The target is an archaeal protein containing an HPt (histidine phosphotransfer) domain. The site considered here is a mostly helical surface where hydrophobic side chains lie among charged and polar ones.

Target sequence: MSDEFIKVSTQEINEEIALIKKILESCNTDSDISKNSQDIEGHIHKIKGLAPMMGKPGIGEIAALNDTLLNHIMEGQNMEGILTILTESTVFMTNSMNGHEQNTNELKQKMETNYSKYLD

The starting design was a 66-residue helical minibinder: NKVYTEEQKAEIIRLLKRLKKAFADPSEEGEEESEEAGLILYDILRKASKEQAYIFLDLSEEVMTE

Modelled complex:
Amino acid sequence: MSDEFIKVSTQEINEEIALIKKILESCNTDSDISKNSQDIEGHIHKIKGLAPMMGKPGIGEIAALNDTLLNHIMEGQNMEGILTILTESTVFMTNSMNGHEQNTNELKQKMETNYSKYLD
Amino acid sequence: NKVYTEEQKAEIIRLLKRLKKAFADPSEEGEEESEEAGLILYDILRKASKEQAYIFLDLSEEVMTE
């Protein structure tokens, strides 16, 4: 059986995660997320679409919530704690891509608790 | 800068459903199907324009998380 699809898929998602991490390294405050929200959302949106196709639904779920929050930020909403949330999200995605089982529900519940009026 | 035709979207959706079905099958046949459908879908995405890739990825999220 060829592993080429798995290898290429892994490279694509890992590249998008790395680009998000690079942007986050330049951010010191939540307002820095607002300034970079369009670029971050672009990478998150790609992860949202790719992860389910590559058999990584947990990453897809976290990316979908991040994408929803980022769209609200691009519309002008302020979200206290968003830098921390996006940082935790990229750590979750990195660990999941490295084969470490992660508790998807814990991070989902944190976002739903913190940002309930922007999420279901 | 071409978007997908309806026939092209229908083919992408069929491949995504085929992939989703293959993921649900833990057998050797399921693994072979997921590899085959996945490589076809990747080839389509690799050749896509920026506008097409956005549509492709939205279809992927919609079908695979249904």
């Amino acid at each position: 059986m060829s592993d080429e699809f798995i290898k290429v898929s892994t490279q694509e998602i890992n590249e998008e995660i790395a680009l998000i991490k690079k942007i986050l390294e330049s951010c010191n405050t939540d307002s820095d997320i607002s300034k970079n929200s369009q670029d971050i959302e672009g990478h998150i949106h790609k992860i949202k679409g790719l992860a389910p196709m590559m058999g990584k639904p947990g990453i897809g779920e976290i990316a979908a919530l991040n994408d929803t929050l980022l769209n609200h930020i691009m519309e002008g909403q302020n979200m206290e704690g968003i830098l921390t949330i996006l940082t935790e999200s990229t750590v979750f995605m990195t660990n999941s891509m490295n084969g470490h089982e992660q508790n998807t529900n814990e991070l989902k519940q944190k976002m739903e608790t913190n940002y309930s009026k922007y999420l279901d | 800068n071409k978007v997908y035709t309806e026939e092209q979207k229908a083919e992408i959706i069929r491949l995504l459903k085929r992939l989703k079905k293959a993921f649900a099958d833990p057998s050797e046949e399921g693994e072979e199907e997921s590899e085959e459908a996945g490589l076809i879908l990747y080839d389509i995405l690799r050749k896509a324009s920026k506008e097409q890739a956005y549509i492709f990825l939205d279809l992927s999220e919609e079908v695979m998380t249904e």

Nothing was measured in a lab, so every structure and outcome below is a computed prediction. Each swap was made on the current lead, meaning the best design so far, and was carried forward only if it ranked higher. The starting design was the first lead, although it could not be placed on the target with confidence.

## Design 1: L41P

The first swap put proline in place of L41 in the binder's second helix, where the leucine's contacts were unknown. The binder with L41P was predicted to bind less avidly than the current lead, and the swap was dropped. Its placement was also uncertain, but proline lacks the backbone hydrogen that a helix relies on and may have disturbed the fold.

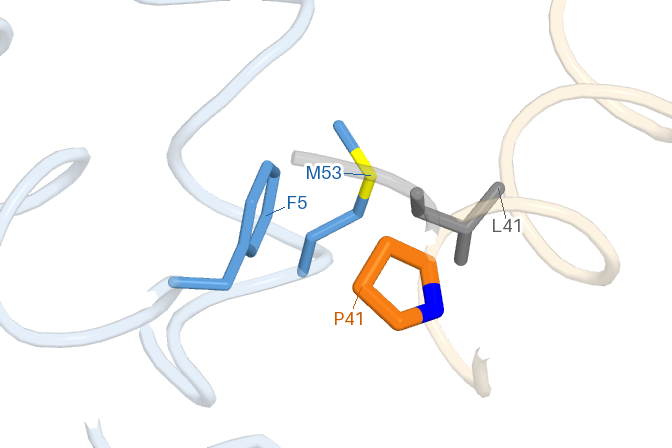
L41P is shown near target F5 and M53, with the old side chain in gray, the new one in orange and target residues in blue. Throughout, dashed lines are the polar contacts of just the one model drawn; some don't hold up in repeat predictions, and the text doesn't count them.

## Design 2: S60V

S60, in the binder's third helix, likewise had no reliable contacts. Swapping in valine left a weaker predicted binder, so serine stayed. No trustworthy complex emerged to explain this, although valine is bulkier than serine and has no hydroxyl.

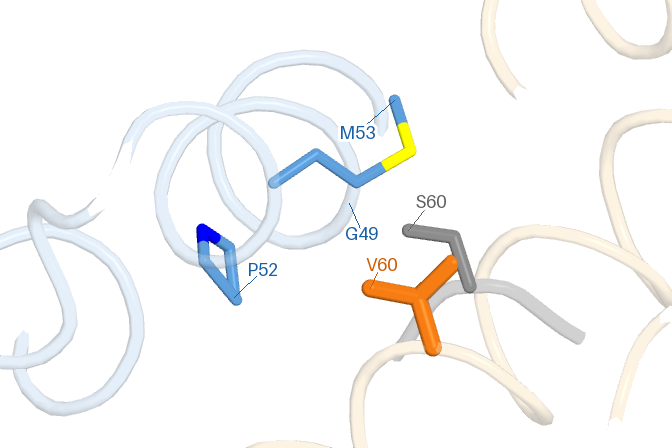
S60V is shown with target G49, P52 and M53.

## Design 3: S60T

The same serine was next changed to threonine, which keeps the hydroxyl and adds a methyl group. When S60T was applied, computed binding went down, and the lead stood. The position on the target remained unresolved, but valine and threonine together suggested that a larger, branched side chain was unwelcome, with or without a hydroxyl.

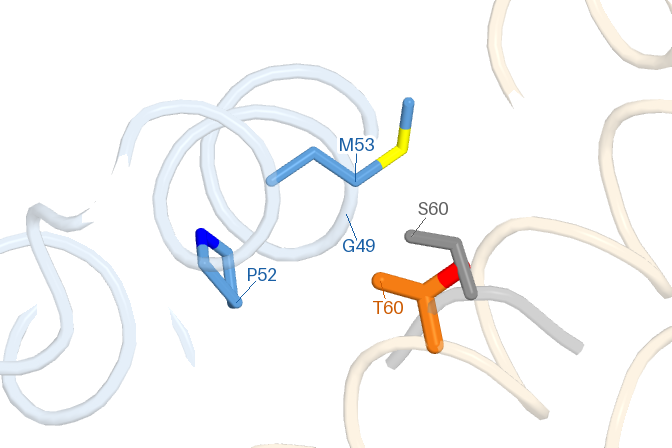
S60T is shown beside target G49, P52 and M53.

## Design 4: Y42L

Leucine replaced Y42, a second-helix residue whose partners on the target were unknown. With Y42L, predicted binding improved, and this design became the current lead.

The binder now had a well-defined placement, with L42 resting against target F5, V8 and M53. Leucine probably suited this hydrophobic patch better than the longer tyrosine with its polar tip.

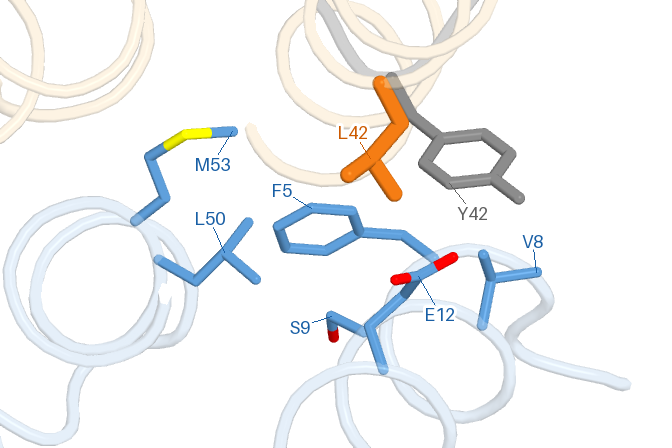
Y42L is shown among target F5, V8, S9, E12, L50 and M53.

## Design 5: E61T

The binder's E61, in the third helix, lay against target K48 and was changed to threonine. Here E61T kept modelled binding about steady and was not carried forward. Threonine still touched K48, which suggested that the negative charge was contributing little in this lead.

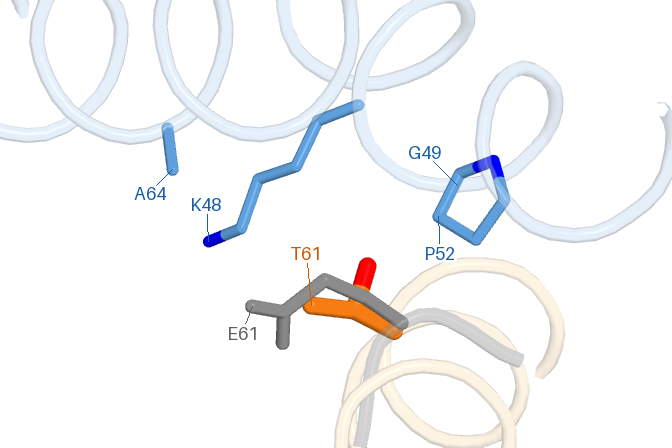
E61T is shown with target K48, G49, P52 and A64.

## Design 6: S60Y

In the current lead, binder S60 hydrogen-bonded to the backbone of target G49 and nestled against G49 and M53. As far as predicted binding went, S60Y was strongly detrimental and was discarded.

The binder no longer had a dependable placement. Glycine has no side chain and lets a neighboring helix come very close, so there was probably no room for a tyrosine ring.

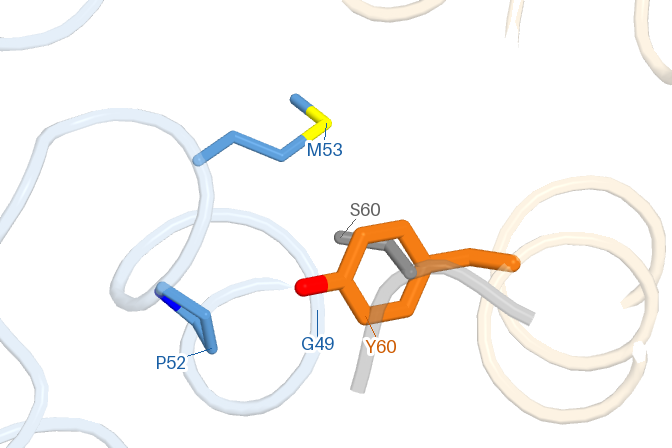
S60Y is shown near target G49, P52 and M53.

## Design 7: L16I

L16, which reached from the binder's first helix to target M53, became isoleucine. The binder with L16I was expected to hold the target less tightly than the current lead, so leucine was retained. The new contacts could not be read reliably. Moving the branch closer to the backbone may have spoiled packing against M53 or within the binder itself.

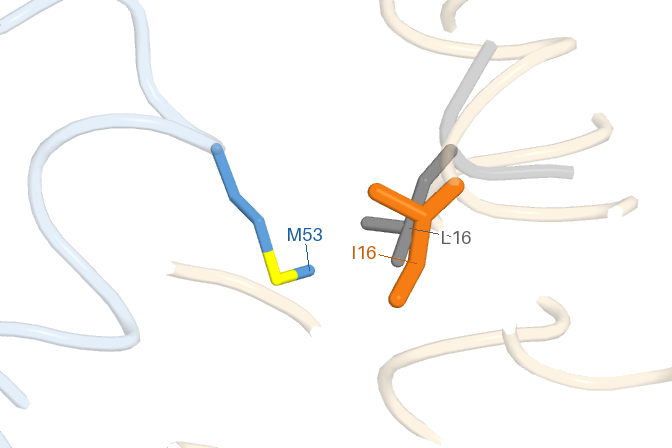
L16I is shown beside target M53.

## Design 8: L41E

L41, in the binder's second helix, also touched target M53. Swapping in glutamate made for a much weaker predicted binder, and the lead was unchanged. The complex became uncertain, plausibly because a charge is costly to bury beside methionine. Like proline earlier, glutamate was a poor stand-in for a hydrophobic residue that favors helices.

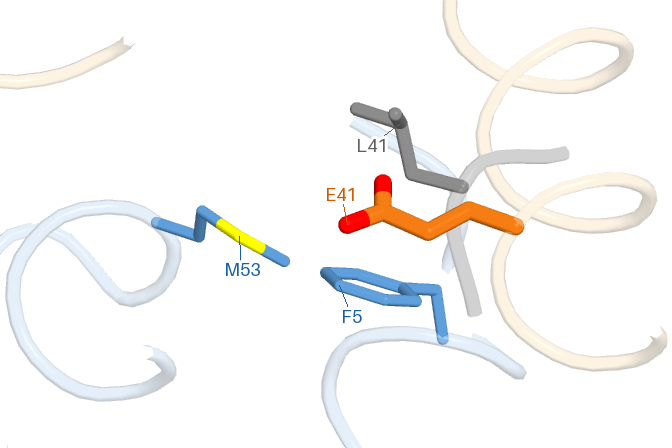
L41E is shown with target F5 and M53.

## Design 9: E61K

This swap reversed the charge of binder E61, the neighbor of target K48. Once E61K was applied, computed binding fell, and the swap was set aside. There was no convincing placement to inspect, but repulsion between the two lysines would explain why reversing the charge hurt when removing it with threonine had not.

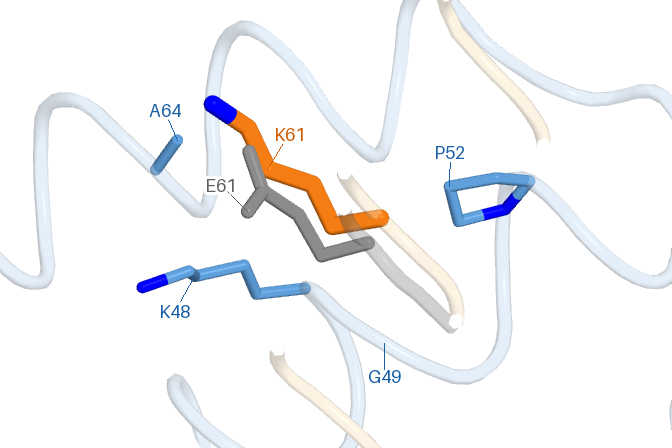
E61K is shown near target K48, G49, P52 and A64.

## Design 10: E35I

E35, in the binder's second helix, sat against the similarly charged target D3 and hydrogen-bonded to the backbone of target E4. With E35I, predicted binding weakened, so glutamate stayed.

The variant could not be positioned with confidence. Isoleucine removes the like-charge pairing, but its side chain cannot form a hydrogen bond, and the polar contact may have mattered more.

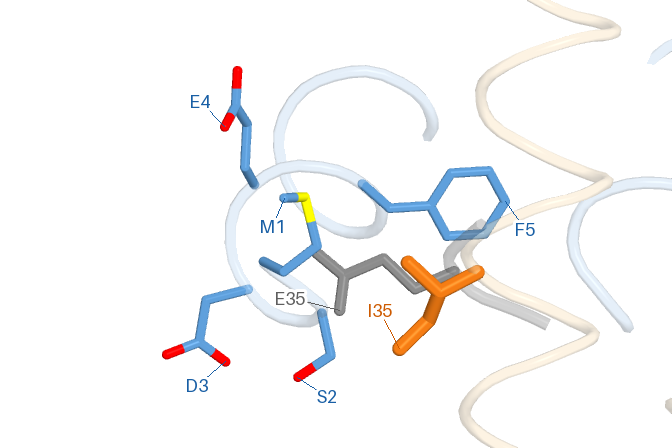
E35I is shown alongside target M1, S2, D3, E4 and F5.

## Design 11: L57S

L57, in the binder's third helix, touched target H45, K46, G49 and L50 before it was trimmed to serine. Here L57S raised modelled binding sharply, and it joined Y42L in the current lead.

Of those partners, serine kept only H45, and contacts shifted elsewhere. Binder L19 gained target F5, binder F23 moved from target M54 and G55 to M1 and F5, and binder E35 lost its backbone hydrogen bond. The leucine may have acted as a wedge, so that removing it let the binder settle differently.

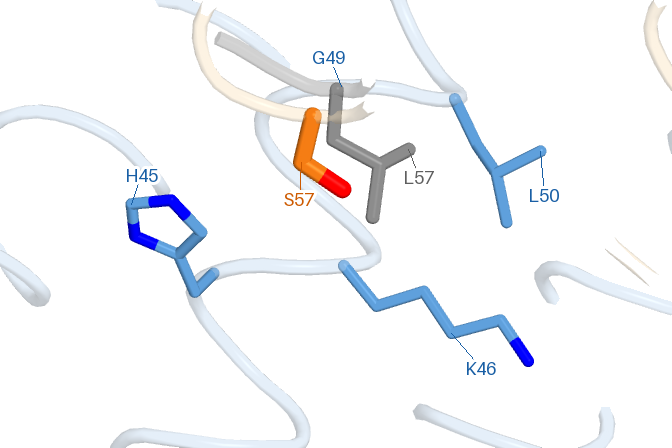
L57S is shown with target H45, K46, G49 and L50.

## Design 12: S60N

Binder S60 still touched target G49 and M53 and hydrogen-bonded to the G49 backbone when it was changed to asparagine. For predicted binding, S60N was highly detrimental, and it was not kept.

Asparagine preserved those local contacts, but binder L16 lost target M53 and binder L19 lost target F5. The extra bulk seemed to tip the first helix away from the target.

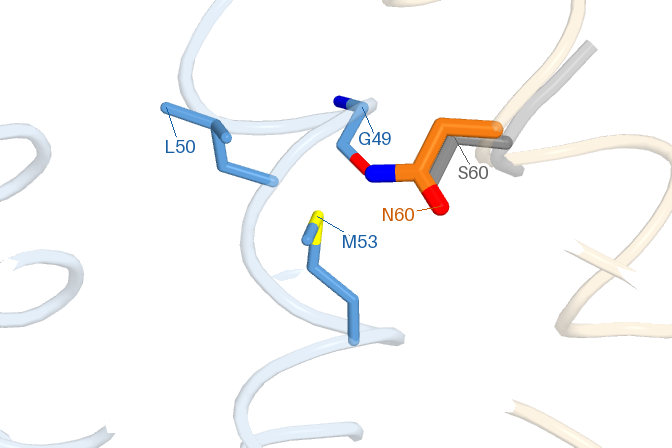
S60N is shown beside target G49, L50 and M53.

## Design 13: L39A

L39, in the binder's second helix, lay across target E4, F5 and V8. The binder with L39A was predicted to bind far less avidly than the current lead, which stayed in place. Alanine only grazed target F5, and binder F23 lost its contact with F5 too. A methyl group was probably too short to cover this patch.

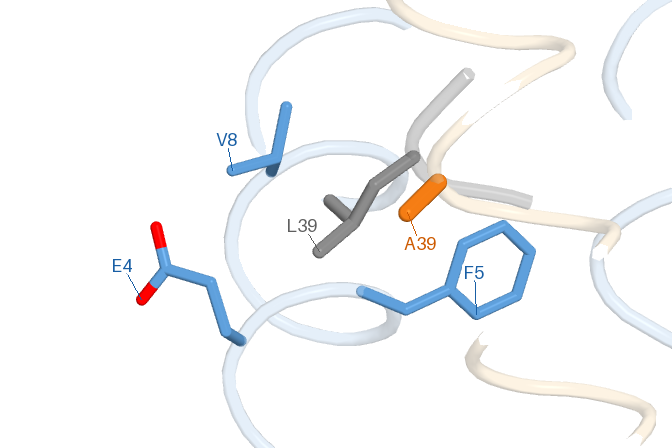
L39A is shown near target E4, F5 and V8.

## Design 14: E61Y

In the current lead, binder E61 both touched target K48 and formed a salt bridge with it. Swapping in tyrosine gave a stronger predicted binder, and E61Y was carried forward with Y42L/L57S.

Tyrosine gave up the salt bridge but stayed against K48 and extended to target G60 and A64. Its broad ring could plausibly lie along the lysine and cover those small residues, more than repaying the lost charge pair.

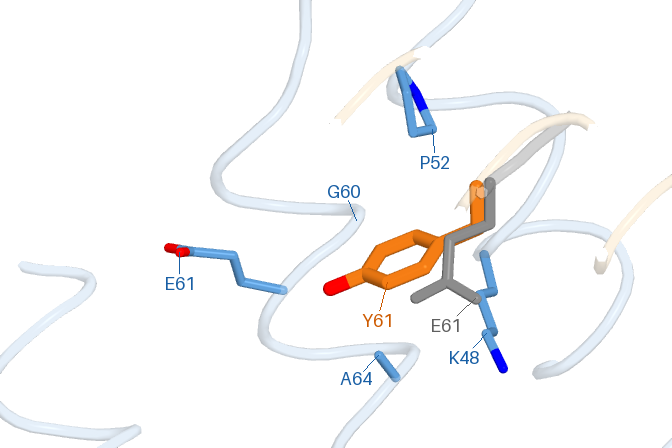
The binder's E61Y swap is shown with target K48, P52, G60, E61 and A64.

## Design 15: S60L

Leucine was tried in place of binder S60, which still had its hydrogen bond to target G49 and its contact with M53. When S60L was applied, computed binding dropped steeply, and serine remained.

Leucine touched target G49, L50 and M53 but made no hydrogen bond. Meanwhile, binder L16 and L41 lost target M53, and binder L42 lost target S9. As with the other replacements here, the likely problem was a side chain too large for the gap.

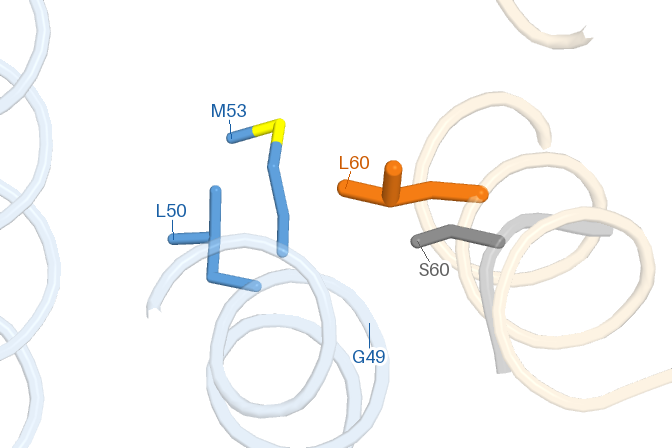
S60L is shown among target G49, L50 and M53.

## Design 16: Y61L

Binder Y61, resting on target K48, G60 and A64, was changed to leucine. With Y61L, predicted binding weakened greatly, so the lead kept its tyrosine.

Leucine touched target P52 and G60 but missed K48 and A64. Binder E31 gained target M1, and binder A53 and S57 made backbone-mediated hydrogen bonds with target H45. However, binder F23, L42 and D58 lost their links to target F5, S9 and H45, respectively. Hydrophobicity alone was apparently insufficient, and tyrosine's reach and flat shape probably mattered.

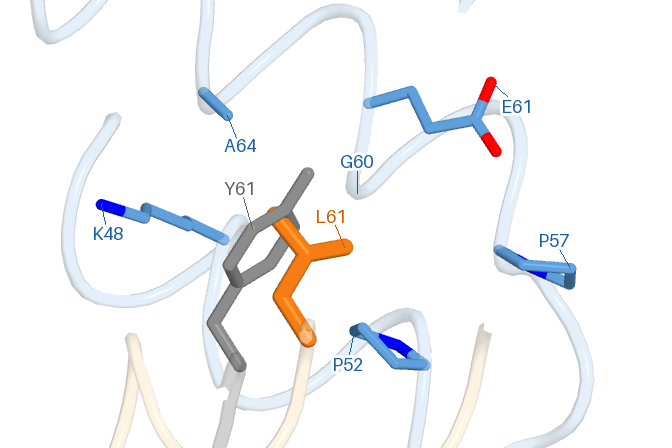
Y61L is shown with target K48, P52, P57, G60, E61 and A64.

## Design 17: F23M

F23, in the binder's first helix, touched target M1, F5 and M53 and was replaced by methionine. Here F23M raised modelled binding, giving a new lead. Methionine retained only the M53 contact, so the contacts did not explain the gain. A flexible side chain may simply have fitted more easily than a rigid ring.

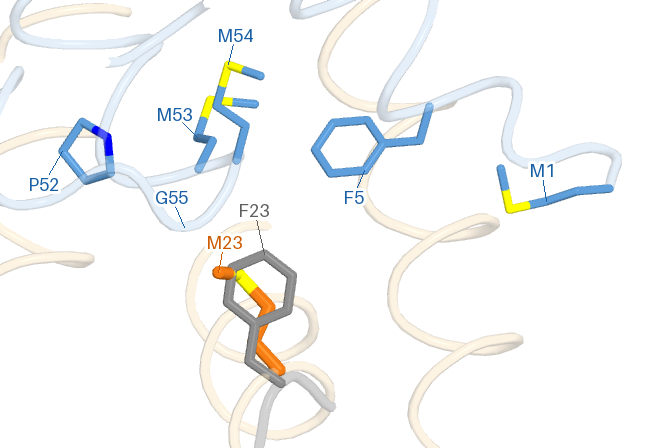
F23M is shown near target M1, F5, P52, M53, M54 and G55.

## What this target wants

The best design overall carried F23M/Y42L/L57S/E61Y. It ranked far above the start in predicted binding, and its interface was modelled with confidence.

Final sequence: NKVYTEEQKAEIIRLLKRLKKAMADPSEEGEEESEEAGLILLDILRKASKEQAYIFSDLSYEVMTE

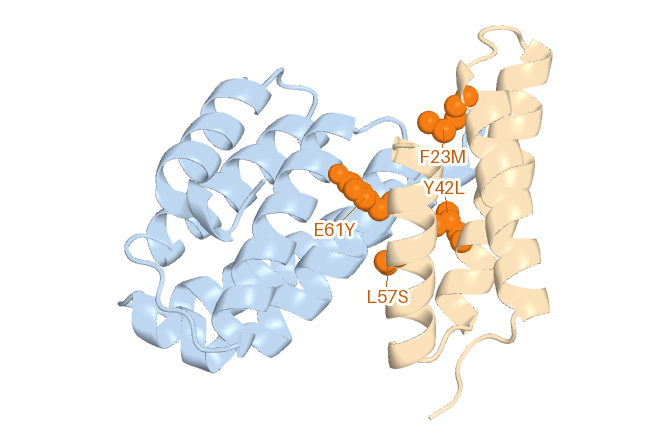
The whole final complex is shown with the target in pale blue, the binder in pale orange and the side chains that differ from the start as orange spheres.

The predictions favored hydrophobic cover over target F5, V8 and M53. The binder supplied it with leucines at 16, 19, 39, 41 and 42 and methionine at 23. At the edge of that patch, glutamate was preferred to isoleucine at binder position 35, and in the final complex it again hydrogen-bonded to the backbone of target E4.

Along the binder's third helix, the predictions favored small side chains facing target H45 and G49, with serine at both 57 and 60. They favored a large aromatic at 61, where tyrosine spanned target K48, G60 and A64. Binder Y54 and D58 added hydrogen bonds around target E41 and H45, while binder L45, F56, M64 and T65 added packing, although none of these positions was varied.

The changes to avoid, by these predictions, were enlarging the binder's S60, putting proline or glutamate at 41, shortening L39, using isoleucine at 16 or 35, and placing lysine or leucine at 61. More contact at a single position did not reliably help, and the favored side chain often seemed to be the one that let the rest of the binder sit well.